An arginine on a helix, charged at its tip and hydrophobic along its stem, marks this site on cis-2,3-dihydrobiphenyl-2,3-diol dehydrogenase from Gammaproteobacteria. The binder is a 118-residue nanobody. Every structure and outcome here is computed, and none is measured.

Target sequence: MSALESKVAFVSGGADGIGLAVVERFIQEGARVAVLDINQEKLAALQVQHPERVCTVCGDVTSYEDNQKVVELAVQRFGRLDTFVGNAAIFDYFAPLSRIQSEQLASSFDRLFRVNVLGYMNGVKASLDALKASQGNIVLTVSNSGFYPGGGGILYVTSKHAVVGLIKQLAYELAPDIRVNGVSPGATDTEMKSVEGVSRKSQPLNHIDGFHEKAAQAVPLKRIAAPADHTSLYVLLASNEQSPMTTGCVIHSDGGWIAR

Starting nanobody: QVQLVESGGGLVQAGGSLRLSCVVSGSNLVVLRSGWYRQAPGKQRELVAAIDLFLPDEYVDSVKGRFTISKDNAKKTVYLQMNSLKPEDTADYFCNLRLYRPGGGNVWGQGTQVTVSS

Predicted complex (target, then binder):
């Protein structure tokens, strides 16, 4: 029997990277999925690939209304909502506090925290009534940066620590009706690819090409994860049958990066 | 273990040039930022120039147009080309790397002295 048979999930940031891998894996486990993402072209491709099992909304996680539209669409098309997966995030390119201009600090904070923290709150808030009706659950993507410095800059690292606090507080508030957990990936072959599109300066191609091999040496398992390497943990946490006593927990999927 | 060894300092007349070298020992390093800092007697250490992997390169205003930071990945070396030197450039010069690793990391060299005579 498929672990998520007849279940319905809402995945934010589900058109690319880990989010897409989670969408694909949930479908393989028998689920139907509503996806919120800002990238219309990738959403269109996903919809074509899964015409009966996926519905999409092109929108922004920082908009409560856009999150509400996805939940409404999921209930309209699929009849229920069993899991919210919060995954959308942006990165600060390792910017330390000293490199953020004083006059731009507030706006940089607002931009990143609105996506990485408020965006999860919006998704949860929009989903609450439907999740309570289904006795559902919540899975939030964290990062090894939610626990240790060195995996991002000041804004990214602090935002991911805030998500750990968010998971703990929501698990406390929503028990016994809704379980709330997280998955904490390390370096994944998606974070490195997104850097190409947002680099602020020219880099030699061979220098960039060697980044993954060197990053792999920074973890005990000596490899960079593929997005699919994380997805079984999302299935586990989304299944009330498989994880009935797990709430307020974050499972690390970082190749041992934080085990030091 | 990561070590940084600076060289290339010395005595030079105003208007002259020097090239500082920072040789990096260690394997499989992911370097987020390579930088040169300086400290004159009685003053605080200040950034001179830095190369960032993702962020714009950085130069302190007083050296813009005169100093150029560069690196040679094959030689694991970070350079500071210092042209049109002035007496106020006299200082100890230090190499710094910021590494991508658990817990973060800054590694400093022991420094090389630059003296610019008028």
């Amino acid at each position: 029997m498929s672990a998520l048979e007849s279940k319905v999930a809402f995945v934010s940031g589900g058109a690319d990277g880990i989010g897409l891998a989670v969408v694909e894996r949930f479908i393989q486990e028998g689920a139907r999925v509503a996806v919120l993402d800002i990238n219309q072209e990738k959403l269109a491709a996903l919809q074509v690939q899964h015409p009966e099992r996926v519905c999409t909304v092109c929108g922004d996680v920082t908009s409560y209304e856009d999150n509400q539209k996805v939940v409404e669409l999921a209930v309209q098309r699929f009849g229920r909502l069993d899991t919210f997966v919060g995954n959308a995030a942006i990165f600060d390119y390792f910017a330390p506090l000293s490199r953020i201009q004083s006059e731009q600090l507030a706006s940089s904070f607002d931009r990143l925290f609105r996506v990485n923290v408020l965006g999860y709150m919006n998704g949860v808030k929009a989903s609450l009534d439907a999740l309570k009706a289904s006795q559902g659950n919540i899975v939030l993507t964290v990062s090894n940066s939610g626990f240790y410095p060195g995996g991002g800059g000041i804004l990214y690292v602090t935002s991911k620590h805030a998500v750990v606090g968010l998971i703990k507080q929501l698990a406390y508030e929503l028990a016994p009706d809704i379980r709330v957990n997280g998955v904490s990936p390390g370096a994944t072959d998606t974070e490195m690819k997104s850097v190409e599109g947002v680099s602020r300066k020219s880099q030699p191609l061979n220098h960039i090409d060697g980044f993954h091999e060197k990053a792999a040496q920074a973890v005990p398992l000596k490899r960079i994860a593929a997005p699919a390497d994380h997805t079984s943990l999302y299935v586990l946490l989304a299944s009330n049958e498989q994880s009935p006593m797990t709430t307020g927990c974050v499972i690390h999927s970082d190749g041992g990066w934080i085990a030091r | 273990q990561v070590q940084l060894v600076e060289s290339g300092g010395g005595l030079v007349q105003a208007g002259g040039s020097l090239r500082l070298s920072c040789v990096v020992s260690g394997s499989n390093l992911v370097v987020l930022r390579s930088g040169w800092y300086r400290q004159a007697p009685g003053k605080q250490r200040e950034l001179v120039a830095a190369i960032d992997l993702f962020l714009p390169d950085e130069y302190v205003d007083s050296v813009k147009g005169r100093f150029t930071i560069s690196k040679d990945n094959a030689k694991k070396t970070v350079y500071l080309q210092m042209n049109s030197l002035k007496p106020e450039d006299t200082a100890d010069y230090f190499c710094n790397l910021r590494l991508y690793r658990p817990g973060g990391g800054n590694v400093w060299g022991q420094g090389t002295q630059v003296t610019v005579s008028s």

Numbering runs sequentially along each chain, without an antibody scheme. Of the binder's three recognition loops, CDR1 lies against the target's helix around Lys214, CDR2 meets that arginine, Arg99, and CDR3 reaches the target's Phe94 and Trp257. Each trial tests one binder mutation against the baseline, the best design so far.

## Trial 1: position 50

How does the p.Ala50Ile variant compare with the baseline in affinity?

Prediction: It matches the baseline closely, so the baseline stays.

In CDR2, Ala50 has no stable contact, whereas the longer isoleucine reaches the target's Arg99. The binder's Phe54 also gains target Leu205, but its Tyr100 leaves target Gly150 and Gly151. Gains and losses may cancel.

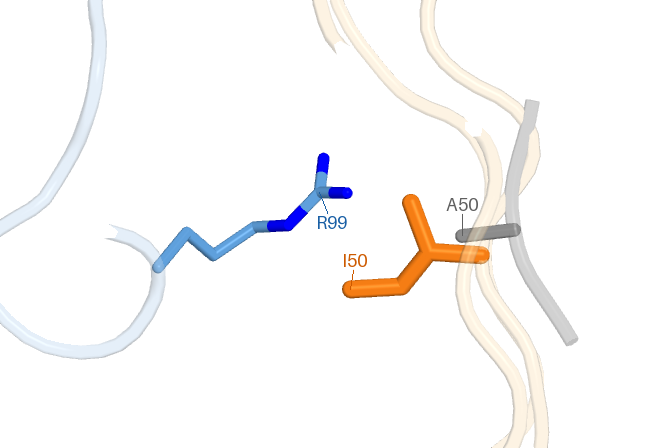
p.Ala50Ile beside Arg99, with the old side chain gray, the new one orange and the target blue. Only one of the repeated predictions is pictured each time, with dashes for its possible hydrogen bonds; the text goes by what most predictions agree on, which may be fewer bonds.

## Trial 2: position 29

Is p.Leu29Gly positive, negative or null for affinity?

Prediction: Positive, most likely, and it joins the baseline.

Leu29 in CDR1 only grazes the target's Lys214. Glycine's backbone hydrogen-bonds to target Gln217, as does binder Ser27, replacing Asn28's packing there. The binder's Leu53 and Phe54 gain target Ile208 and Leu205 respectively, while its Tyr100 again leaves the two glycines. Shedding bulk plausibly lets CDR1 settle against the helix.

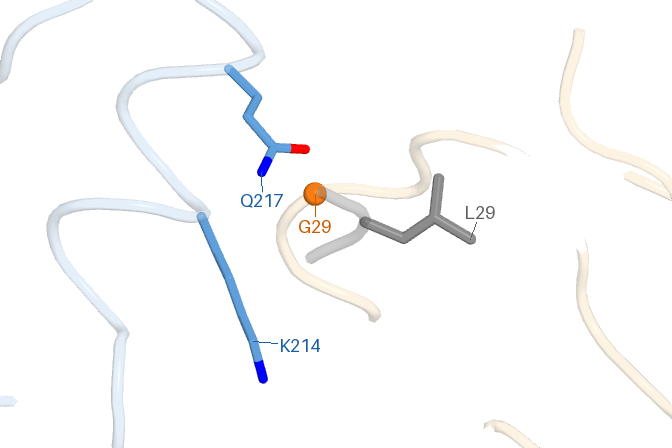
p.Leu29Gly with the target's Lys214 and Gln217.

## Trial 3: position 100

Does p.Tyr100Ser strengthen, weaken or preserve binding?

Prediction: It weakens binding greatly and is not kept.

Tyr100 in CDR3 nestles among the target's Phe94, Ala215, Ala218 and Trp257. With serine, no reliable binding arrangement emerges. Its small polar side chain presumably cannot fill this hydrophobic pocket.

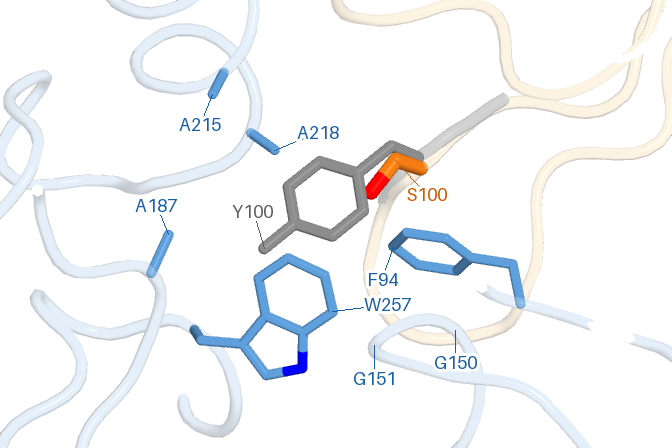
p.Tyr100Ser, overlaid on the baseline's pose, with target residues including Phe94, Ala215, Ala218 and Trp257.

## Trial 4: position 33

Assume p.Arg33Gln is introduced. Is binding expected to drop?

Prediction: No, it rises, and the mutation is carried forward.

Arg33 in CDR1 puts a positive charge near the target's positive Arg99. Neutral glutamine just brushes that residue, so relief of repulsion is the likely benefit. In CDR3, Arg98 also gains packing on target Pro96, and Pro102 on target Ala218.

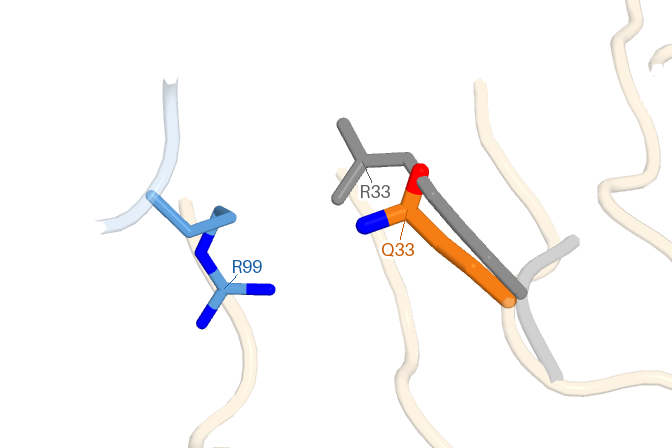
p.Arg33Gln beside the target's Arg99.

## Trial 5: position 100

How does p.Tyr100Phe measure up to the baseline in affinity?

Prediction: It falls short and is set aside.

Phenylalanine keeps all four of tyrosine's packing partners, though the binder's Pro102 loses target Tyr148. The missing hydroxyl may help position CDR3, but the contacts show no hydrogen bond to account for this.

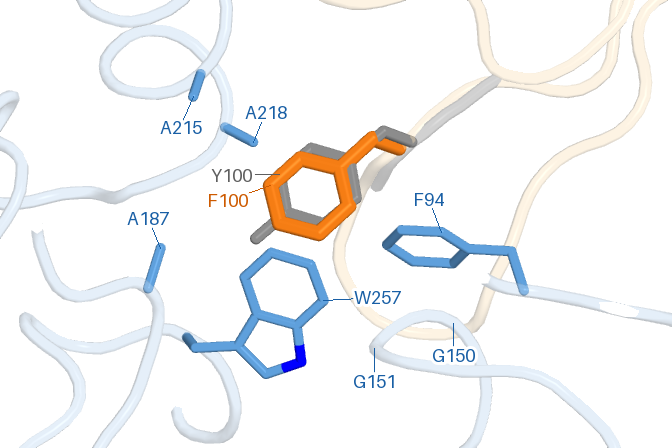
p.Tyr100Phe with target residues including Phe94, Ala215, Ala218 and Trp257.

## Trial 6: position 100

Would you rate p.Tyr100Trp positive, negative or null for affinity?

Prediction: Negative, most likely, so tyrosine stays.

Tryptophan still meets the target's Phe94, Ala215 and Trp257, but trades Ala218 for Ala187. The binder's Arg98 leaves target Pro96, and its Gly103 loses a backbone hydrogen bond to target Pro149. The larger ring seems to displace the surrounding loop.

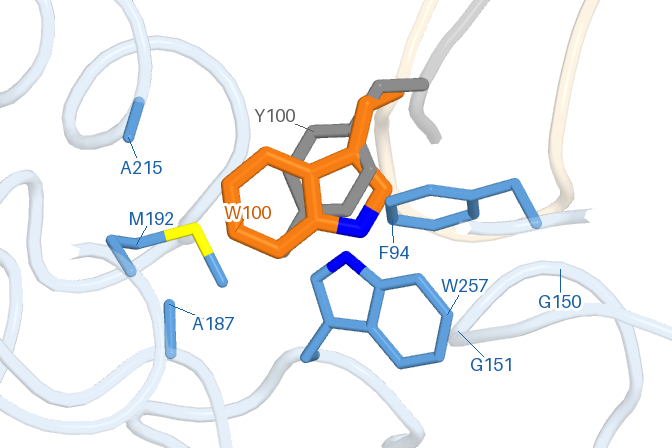
p.Tyr100Trp with target residues including Phe94, Ala187, Ala215 and Trp257.

## Trial 7: position 104

By your best estimate, does p.Gly104Phe strengthen, weaken or preserve binding?

Prediction: It weakens binding, and glycine remains.

Gly104 in CDR3 skims the target's Pro149 and Gly150, while phenylalanine finds no lasting partner. Binder Arg98 and Gly103 lose hydrogen bonds to the backbone of target Phe94 and Pro149 respectively, and binder Pro102 leaves target Tyr148. The loop may need glycine's compactness or flexibility.

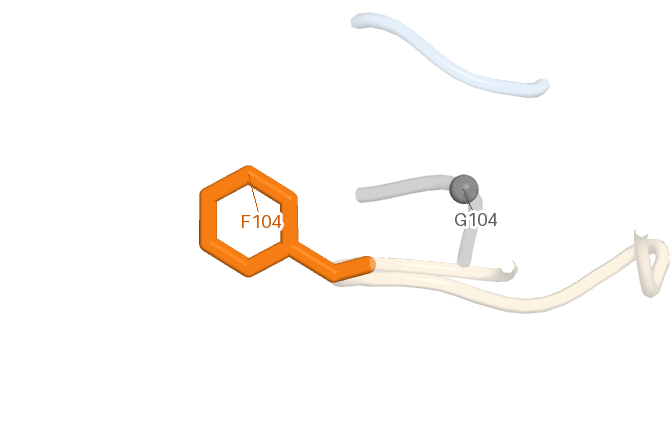
p.Gly104Phe, with the old binder overlaid on the new pose and no target residue near enough to draw.

## Trial 8: position 98

Suppose p.Arg98Asn is made. Is binding expected to fall?

Prediction: Yes, it falls, and the baseline is unchanged.

Arg98 in CDR3 hydrogen-bonds to the backbone of the target's Phe94 and rests against Pro96. Asparagine holds neither contact, probably because it is too short. The binder's Pro102 also loses target Ala218.

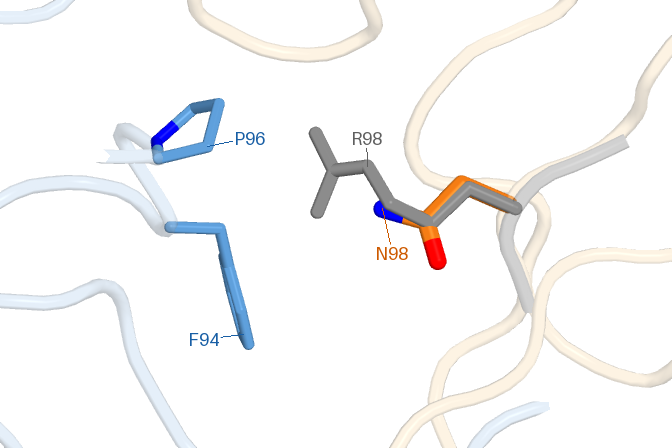
p.Arg98Asn with the target's Phe94 and Pro96.

## Trial 9: position 55

Where does p.Leu55Thr stand against the baseline in affinity?

Prediction: It falls below the baseline and is not adopted.

Leu55 in CDR2 packs against the target's Ala95 and Arg99. Threonine merely grazes Arg99 and Arg200, and the binder's Pro56 loses its backbone hydrogen bond to Arg99. A shorter, more polar side chain apparently covers this patch less well.

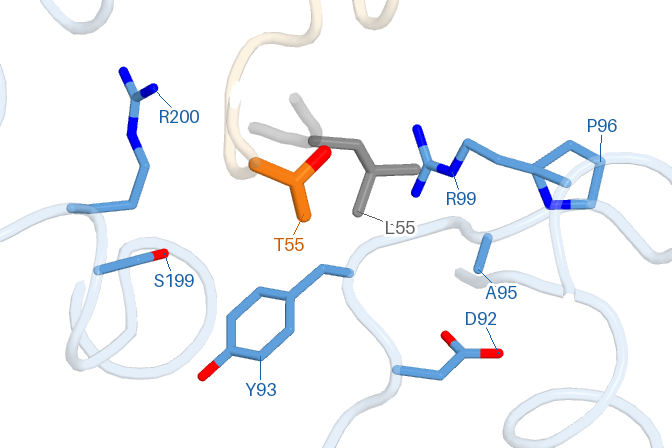
p.Leu55Thr with target residues including Ala95, Arg99 and Arg200.

## Trial 10: position 29

For affinity, is p.Gly29Asn positive, negative or null?

Prediction: Negative, most likely, so glycine is retained.

Glycine's backbone hydrogen bond to the target's Gln217 gives way to faint contacts with Lys214, Gln217 and Ala218. Binder Ser27 loses its bond to Gln217 too, and binder Pro102 leaves target Tyr148. Like leucine, asparagine may be too bulky here.

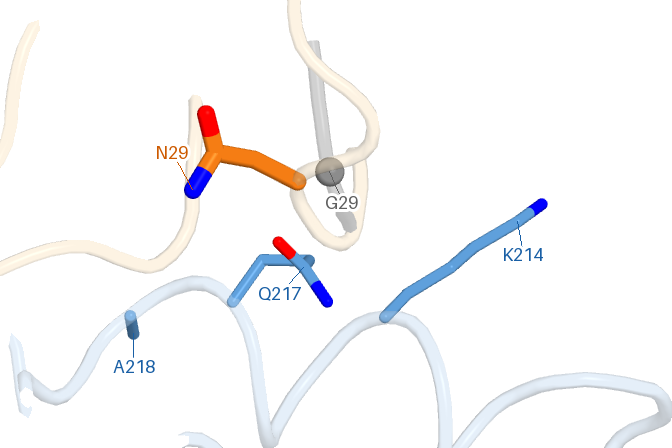
p.Gly29Asn with the target's Lys214, Gln217 and Ala218.

## Trial 11: position 30

Would p.Val30Ile strengthen, weaken or preserve binding?

Prediction: It weakens binding, by this estimate, and valine stays.

Val30 in CDR1 fits against the target's Phe211, Lys214 and Ala215. Isoleucine loses Ala215, and both CDR1 hydrogen bonds to target Gln217 disappear, although binder Pro56 gains target Arg200. One extra carbon may push CDR1 away from the helix.

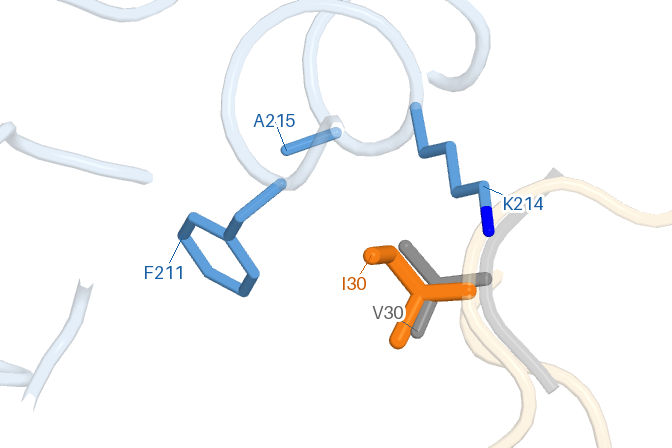
p.Val30Ile with the target's Phe211, Lys214 and Ala215.

## Trial 12: position 55

With p.Leu55Gln in place, is binding expected to drop?

Prediction: Yes, it drops, and leucine is kept.

Glutamine preserves leucine's contact with the target's Ala95 and adds a hydrogen bond to the backbone of Tyr93, but gives up packing on Arg99. Binder Pro102 also loses target Ala218. Together with threonine, this suggests that hydrophobic coverage matters more here than a polar group.

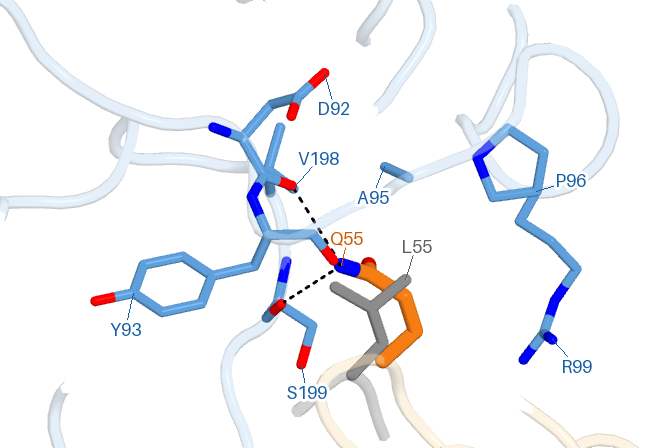
p.Leu55Gln with target residues including Tyr93, Ala95 and Arg99.

## Trial 13: position 29

How does p.Gly29Ser compare with the baseline in affinity?

Prediction: It is about level, and the baseline stands.

Serine only brushes the target's Lys214, and the hydrogen bonds from binder positions 27 and 29 to target Gln217 both go. Those bonds therefore cannot fully explain glycine's advantage over leucine and asparagine. Small size better fits all four residues tried.

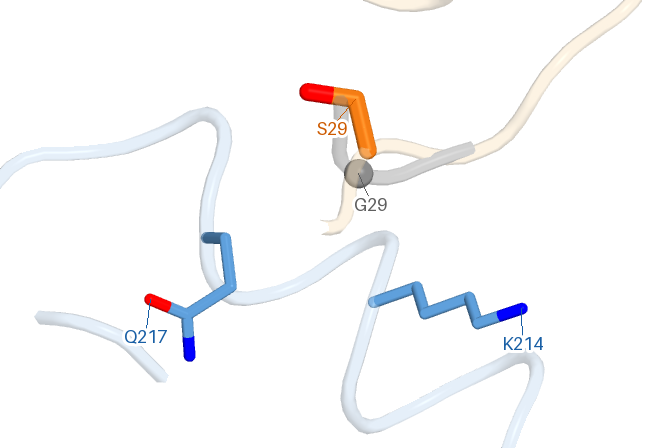
p.Gly29Ser with the target's Lys214 and Gln217.

## Trial 14: position 32

Does p.Leu32Val rate as positive, negative or null for affinity?

Prediction: Strongly negative, most likely, and it is discarded.

Both side chains pack from CDR1 onto the target's Phe94. With valine, binder Gly29 loses its bond to target Gln217 and binder Pro102 leaves target Tyr148 and Ala218, while binder Tyr100 gains target Gly151. Leucine's reach may support both loops, though the contacts hardly explain so large an effect.

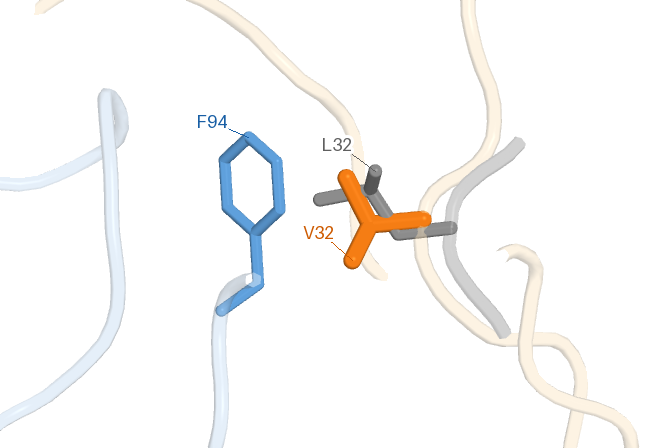
p.Leu32Val beside the target's Phe94.

## Trial 15: position 50

On the current baseline, does p.Ala50Ile strengthen, weaken or preserve binding?

Prediction: It strengthens binding and enters the baseline.

As in trial 1, isoleucine reaches the target's Arg99 where alanine does not, but now no other contact is lost. The baseline has since acquired p.Leu29Gly and p.Arg33Gln, and either could explain the difference. A mutation's value can depend on its background.

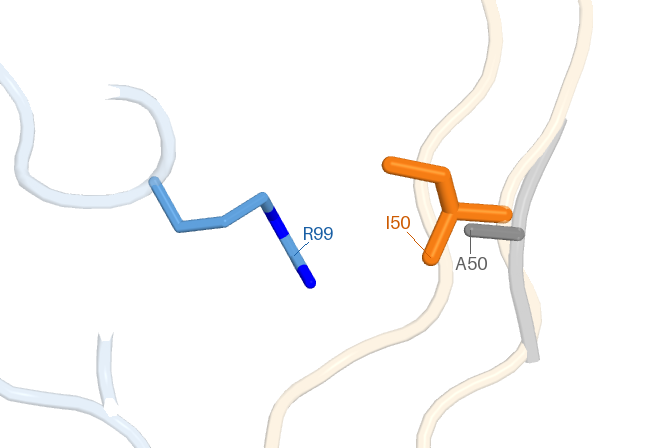
p.Ala50Ile beside the target's Arg99.

## What this target wants

The best design combines p.Leu29Gly, p.Arg33Gln and p.Ala50Ile. It is predicted to bind far better than the start, with a confidently modelled interface.

Final nanobody: QVQLVESGGGLVQAGGSLRLSCVVSGSNGVVLQSGWYRQAPGKQRELVAIIDLFLPDEYVDSVKGRFTISKDNAKKTVYLQMNSLKPEDTADYFCNLRLYRPGGGNVWGQGTQVTVSS

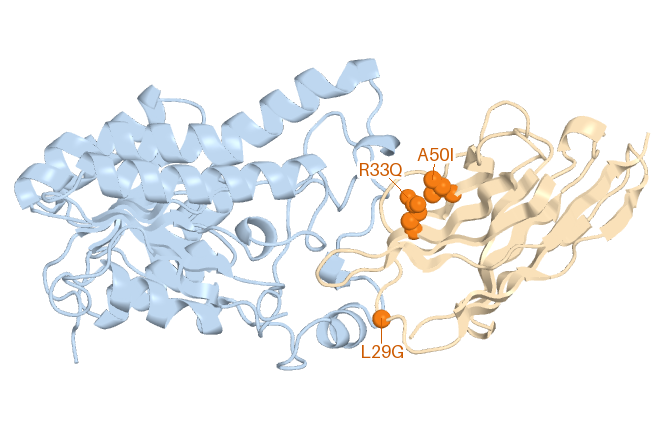
The final complex, with the target pale blue, the binder pale orange and the changed side chains as orange spheres.

Around the target's Arg99, the predictions favor hydrophobic packing from binder Ile50 and Leu55, with neutral glutamine at 33. The binder's Asp52 and Glu58 form salt bridges to Arg99, and its Asp57 to target Lys201, though these acids are untested.

Around the target's Phe94, they favor the binder's Tyr100 and Leu32, whose replacement by serine and valine costs most, plus the long reach of Arg98. Binder Phe54 packs here too, also untested. Along the target's helix from Phe211 to Ala218, they favor a tiny residue at binder position 29 and valine at 30.

The predictions argue against positive charge at binder position 33, polar replacements at 55, swapping the ring at 100, and added bulk at 29, 30 or 104.